The target was an iron-sulfur cluster biosynthesis family protein from Finegoldia.

Target sequence: MIEVRLANNKDEKILKKFNLKMEEIVGNFCFIYIADLKPKGYSLITTEGTRANISDFKLEEDDSSKLFFLKSIGMNLRDFGIEEFYDNNGLVKSFFSNQGKIDFNLLFRGSCNDL

Starting binder sequence: MGYKLKRFKREHEGKLYTLKVRIFPDGMVIVEVDDANPFYVPIESEDEVEEVVEYALKRHVALNN

In silico complex, binder last:
Amino acid sequence: MIEVRLANNKDEKILKKFNLKMEEIVGNFCFIYIADLKPKGYSLITTEGTRANISDFKLEEDDSSKLFFLKSIGMNLRDFGIEEFYDNNGLVKSFFSNQGKIDFNLLFRGSCNDL
Amino acid sequence: MGYKLKRFKREHEGKLYTLKVRIFPDGMVIVEVDDANPFYVPIESEDEVEEVVEYALKRHVALNN
């Protein structure tokens, strides 16, 4: 079973596997992709007010799994009140045009989801 | 885009848990156990929702031990 979720203070072992420290999740969002109870990837999201940017995105899976991960992140950020979502470093540009801003409406259309 | 909302109650070791499940047409499921942070699961059909509920309950109990 695939599970995407926000990391929390109980995830120190998982964060160590990714060479991440607990300090990196205190002031930022860290999302974890889990498959069959095994951590497979993560993403770090930095925020400034109601704006968010993907500062890291590591998942060695197919494009549909990466898209599901990204959709899950976007949905969670919007629920937290994020209004603008950016990929300034081009970490997921293969899913979008070369614009830095990710349009939530385009993200949630779901055309390439691995169901 | 619209979604279906389903609520489930499950008893485990004498404690009652409430699960809120949002089911999207593209196969995304968003699960909340009581007021815990949500997590995201892909499904191929709504028939898988019961499996997701049982997974979520077991996961929630394990994380709160």

All structures and effects on binding described here were computed, and none was measured.

In the first round, where the binder received M to E at position 28 and E to K at position 44, its predicted affinity fell sharply. M28 had rested against target F68 and K71, whereas loop residue E44 only grazed target L115. No reliable complex emerged, but a carboxylate was plausibly a poor substitute for methionine beside an aromatic ring. The starting design remained the parent sequence.

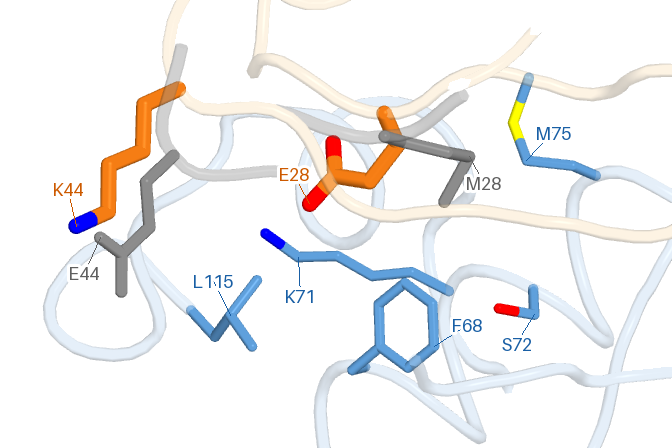
M to E at position 28 and E to K at position 44 near target F68, K71 and L115, with old side chains gray, new ones orange and target residues blue. In every panel, a dashed line is a polar contact in that particular model; a bond that most other predictions lack is treated as absent in the text.

With Y to F at position 40 and P to L at position 42, the binder was predicted to hold the target far less firmly. Both sat on the binder's fourth strand, where P42 touched target I2 and F68. Y40 paired its backbone with target V4, lay against V4, F68, S72, M75 and N76, and hydrogen-bonded to N76. The missing hydroxyl may have mattered, although the variant's placement was too uncertain to tell.

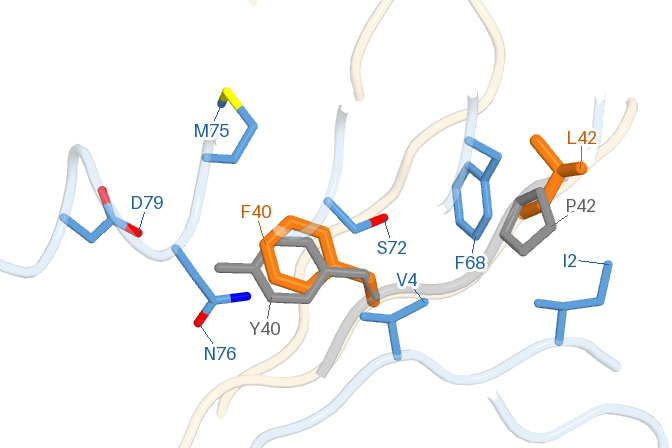
Y to F at position 40 and P to L at position 42, with target I2, V4, F68, M75 and N76.

Our model suggested that E to D at position 44 with Y to W at position 55 greatly hindered recognition of the target, leaving no dependable binding mode. The first mutation merely shortened a peripheral acid. The second altered a helix residue that had covered target M1, E3 and L37 and hydrogen-bonded to E3, a combination tryptophan probably could not reproduce.

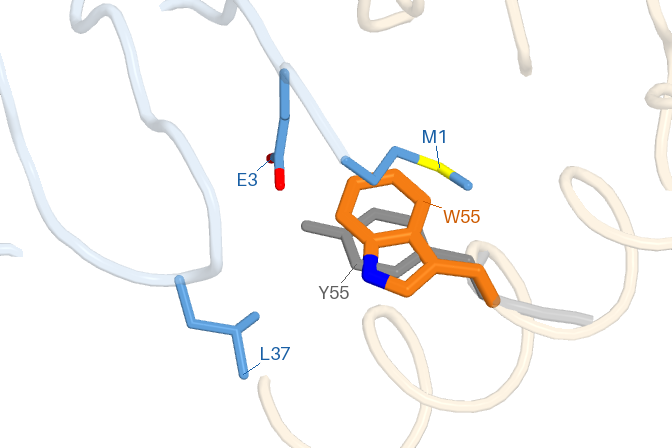
Y to W at position 55, overlaid on the earlier design's pose, with target M1, E3 and L37.

With Y to E at position 40 and R to H at position 59 applied, binding was presumably much reduced, and no convincing complex formed. Glutamate offered no ring to lay against target V4, F68 and M75. On the binder's helix, the shorter, mostly neutral histidine was unlikely to preserve the salt bridge from R59 to target E3.

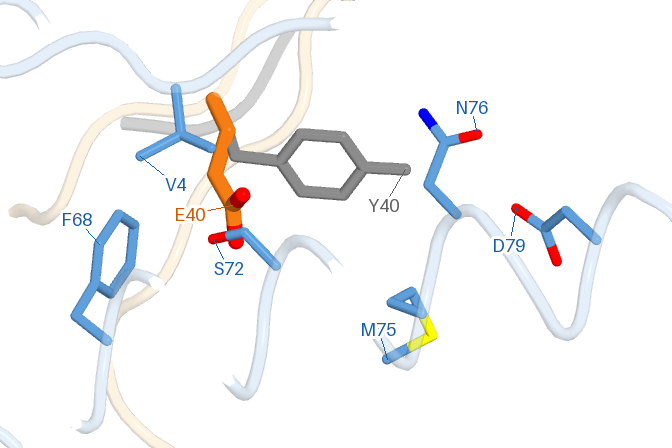
Y to E at position 40, overlaid on the earlier design's pose, with target V4, F68, M75 and N76.

Where V to T at position 21 and F to L at position 39 were made, predicted affinity climbed. Position 21, on the second strand, made no lasting target contact in either form. On the fourth strand, F39 had touched target E3, while L39 reached both E3 and R5; binder M28 also gained contact with target S72. Leucine may have fitted better along the aliphatic parts of those charged side chains, though its contribution was not isolated. This variant became the parent sequence.

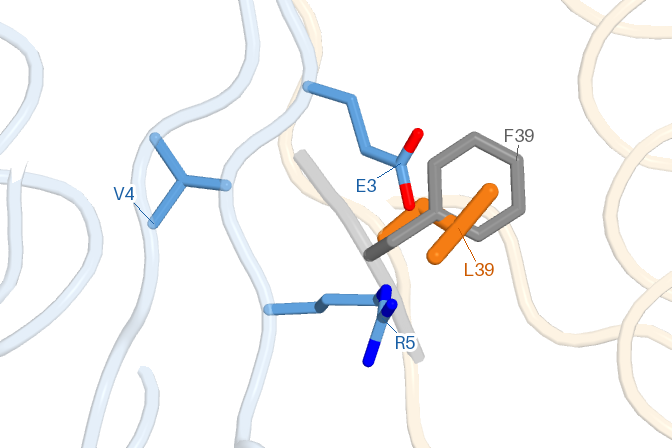
F to L at position 39, with target E3, V4 and R5.

With D to Y at position 26 and M to W at position 28, the modelled binder held the target far less firmly and could not be placed reliably. Tyrosine removed the charge behind the salt bridge from loop residue D26 to target K71. Tryptophan may also have been too bulky for the space M28 occupied against target F68, K71 and S72.

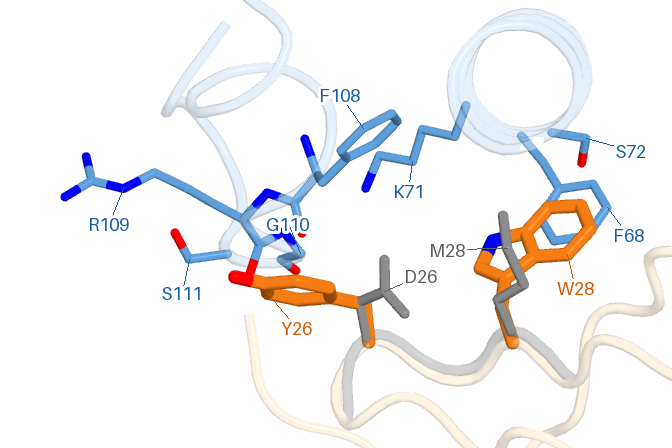
D to Y at position 26 and M to W at position 28, overlaid on the earlier design's pose, with target F68, K71 and S72.

Our model suggested that I to Y at position 30 with V to F at position 41 severely hindered recognition. These strand residues had each met a target methionine, I30 touching M75 and V41 touching M1. No trustworthy complex resulted, perhaps because aromatic rings did not fit where compact aliphatic side chains had.

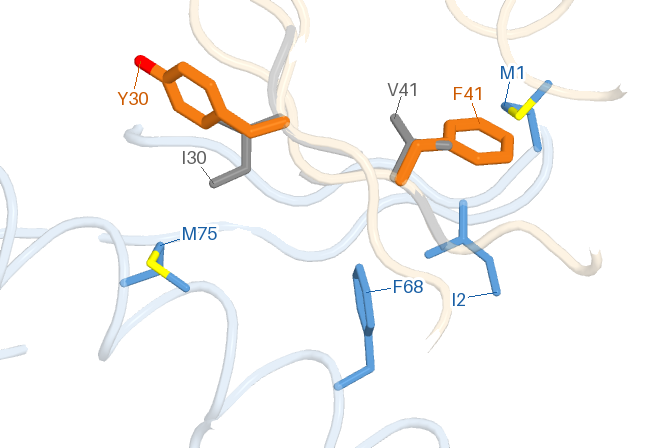
I to Y at position 30 and V to F at position 41, overlaid on the earlier design's pose, with target M1 and M75.

With R to H at position 22 and Y to K at position 55 applied, binding was presumably far weaker, with no settled arrangement of the chains. R22, on the second strand, had formed a salt bridge with target D79 that histidine would struggle to keep. Lysine could in principle pair with target E3, but lacked the flat surface Y55 had presented to target M1 and L37.

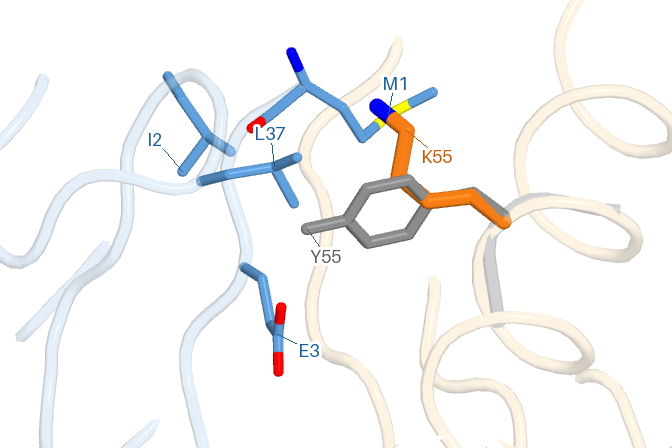
Y to K at position 55, overlaid on the earlier design's pose, with target M1, E3 and L37.

Where V to N at position 41 and L to E at position 63 were introduced, expected affinity dropped steeply, and the complex became ill-defined. Asparagine put a polar group where valine had met target M1. Near the helix end, L63 had leaned on target R5 and made a backbone hydrogen bond to K10; any attraction between glutamate and those basic residues was apparently insufficient.

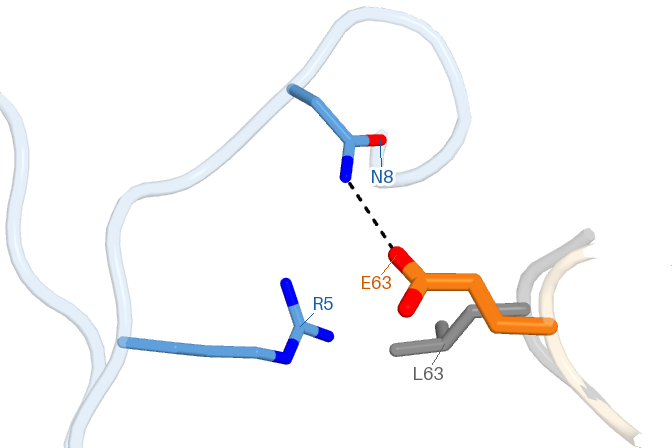
L to E at position 63, with target R5 and N8.

With M to H at position 28 and Y to Q at position 40, the binder was predicted to grip much less firmly, with no credible docking position. Both mutations put more polar side chains beside target F68. Glutamine could still hydrogen-bond, but probably could not replace the tyrosine ring against target V4 and M75.

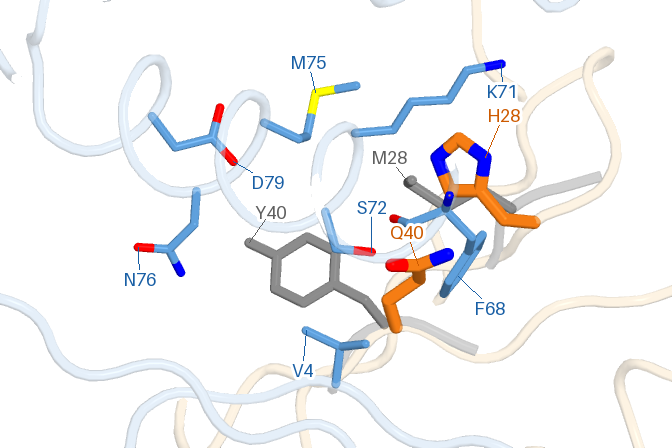
M to H at position 28 and Y to Q at position 40, overlaid on the earlier design's pose, with target V4, F68, K71 and M75.

Our model suggested that L to I at position 39 with Y to Q at position 55 strongly impaired recognition, leaving the interface unresolved. Isoleucine shifted the branch point of the side chain facing target E3 and R5. Glutamine, like tryptophan and lysine before it, may have failed to combine tyrosine's fit against target M1 and L37 with its hydrogen bond to E3.

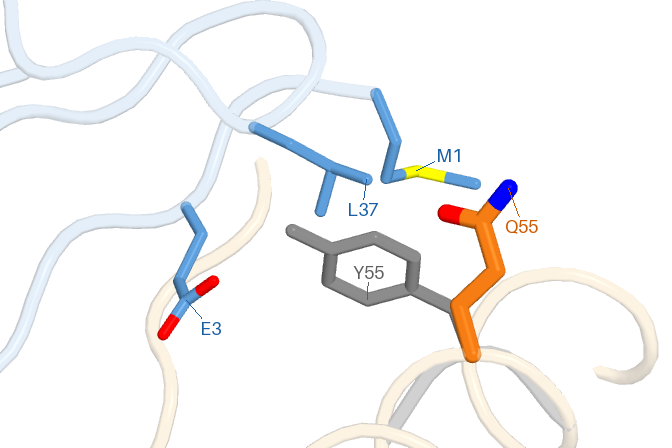
Y to Q at position 55, overlaid on the earlier design's pose, with target M1, E3 and L37.

With D to I at position 26 and M to W at position 28 applied, binding was presumably greatly diminished, again without a reliable complex. Isoleucine could no more pair with target K71 than tyrosine could. Since both variants at position 26 also carried W28, lost charge and added bulk could not be told apart.

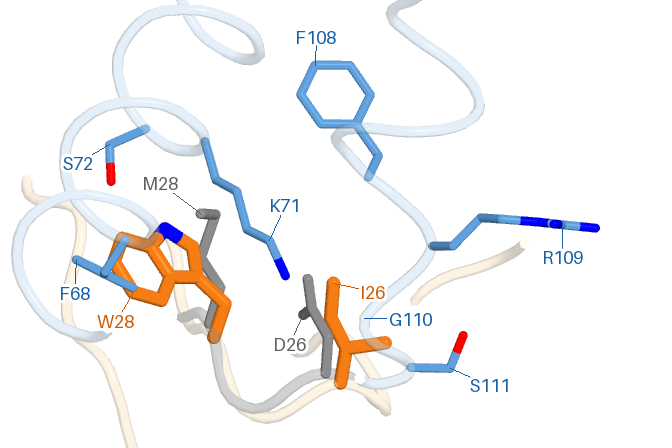
D to I at position 26 and M to W at position 28, overlaid on the earlier design's pose, with target F68, K71 and S72.

Where P to F at position 25 and P to R at position 42 were made, predicted affinity rose substantially. Loop residue P25 had made no persistent contact, whereas F25 formed a backbone hydrogen bond with target S111. R42 kept proline's contacts with target I2 and F68, paired its backbone with I2, and hydrogen-bonded to S64. Proline lacks an amide hydrogen, so replacing it plausibly extended the strand pairing, although leucine at position 42 had not sufficed alongside F40.

Elsewhere, binder M1 gained contact with target C112, D26 hydrogen-bonded to target S111, and Y40 bonded to the backbone of target N76. L39 lost target R5, and Y40 lost target F68. Neither mutation could be credited alone, and both passed into the new parent sequence.

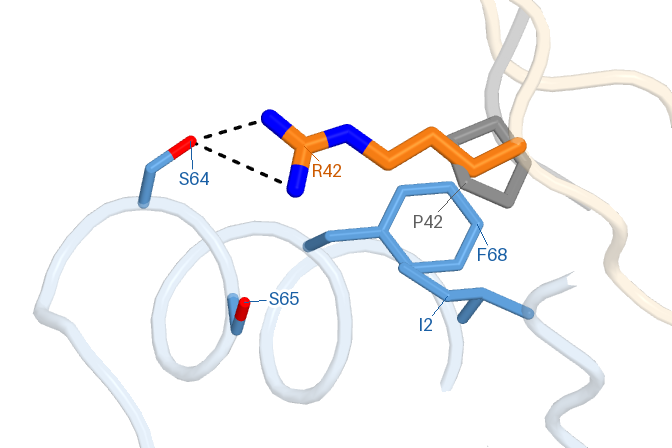
P to R at position 42, with target I2, S64, S65 and F68.

With R to Y at position 22 and A to P at position 36, the modelled hold on the target was far looser and its geometry uncertain. Tyrosine could not sustain the salt bridge to target D79. A36 had no regular target contact, though proline might have distorted its loop.

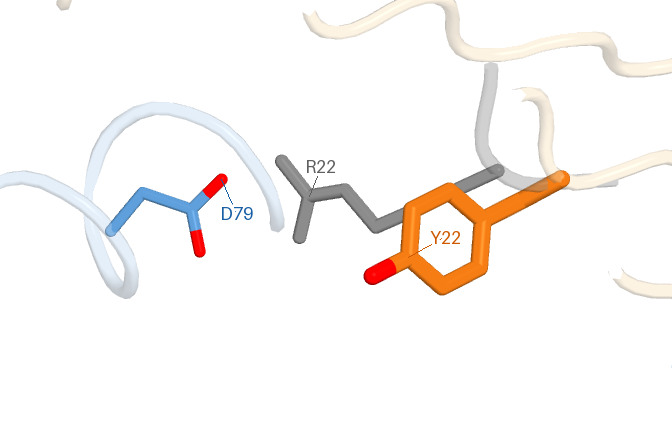
R to Y at position 22, with target D79.

Our model suggested that L to K at position 39 with R to I at position 59 greatly weakened recognition. K39 still touched target E3, but I59 lost the salt bridge to E3 and only brushed target L37. Binder I30 lost target M75, L63 lost target R5, and Y40 lost its bond to the N76 backbone. Relieving the like-charge proximity of R59 to target R5 apparently did not compensate.

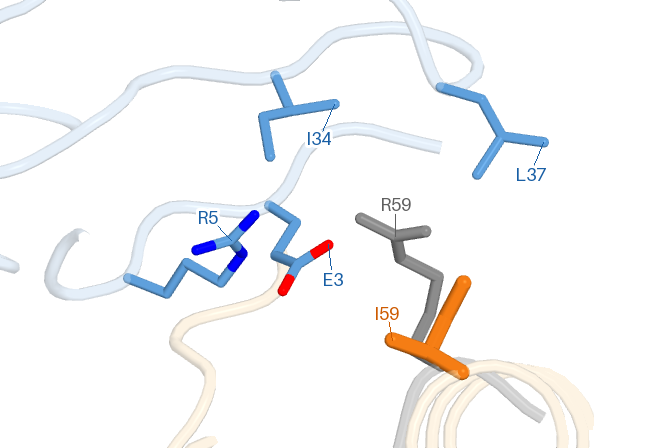
R to I at position 59, with target E3, R5, I34 and L37.

With R to Y at position 22 and E to R at position 54 applied, binding was presumably much poorer, and no dependable complex was found. Helix residue E54 had not steadily engaged the target. The likelier cause was the missing salt bridge to target D79, as every replacement of R22 had accompanied a large predicted loss.

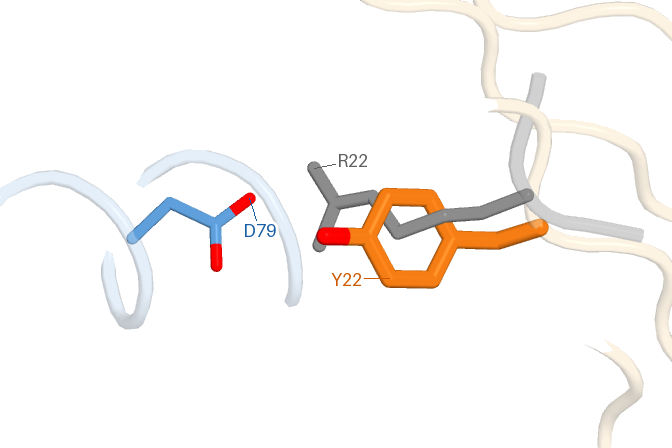
R to Y at position 22, with target D79.

The best design came from the thirteenth round and carried T21, F25, L39 and R42. Its interface was predicted with confidence, and its computed binding far exceeded that of the starting design.

Final binder sequence: MGYKLKRFKREHEGKLYTLKTRIFFDGMVIVEVDDANPLYVRIESEDEVEEVVEYALKRHVALNN

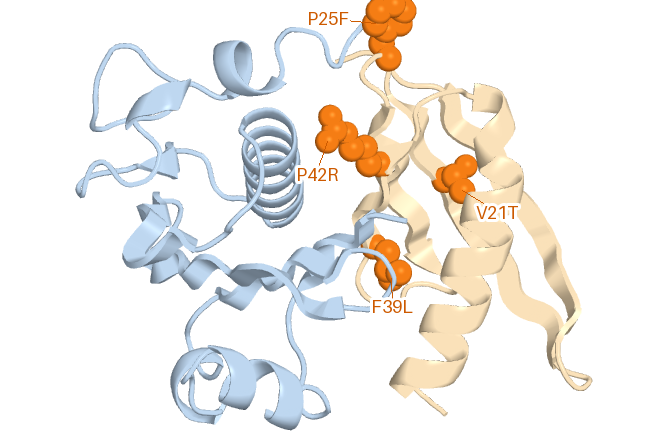
The final complex, with the target pale blue, the binder pale orange and side chains differing from the start as orange spheres.

Overall, the predictions favored a binder strand paired with target I2 and V4 through positions 42 and 40, with arginine at 42 reaching target S64, and a loop backbone meeting target S111 at position 25. They favored tyrosines at 40 and 55, each combining packing with hydrogen bonding, and moderately sized nonpolar side chains at 28, 30, 39 and 41. Binder R22, D26 and R59 supplied charges complementary to target D79, K71 and E3. Because mutations always came in pairs, these preferences remained inferences. The changes to avoid appeared to be removing those charges, replacing either tyrosine, putting bulky or polar groups at the nonpolar positions, and keeping prolines where the backbone could hydrogen-bond to the target.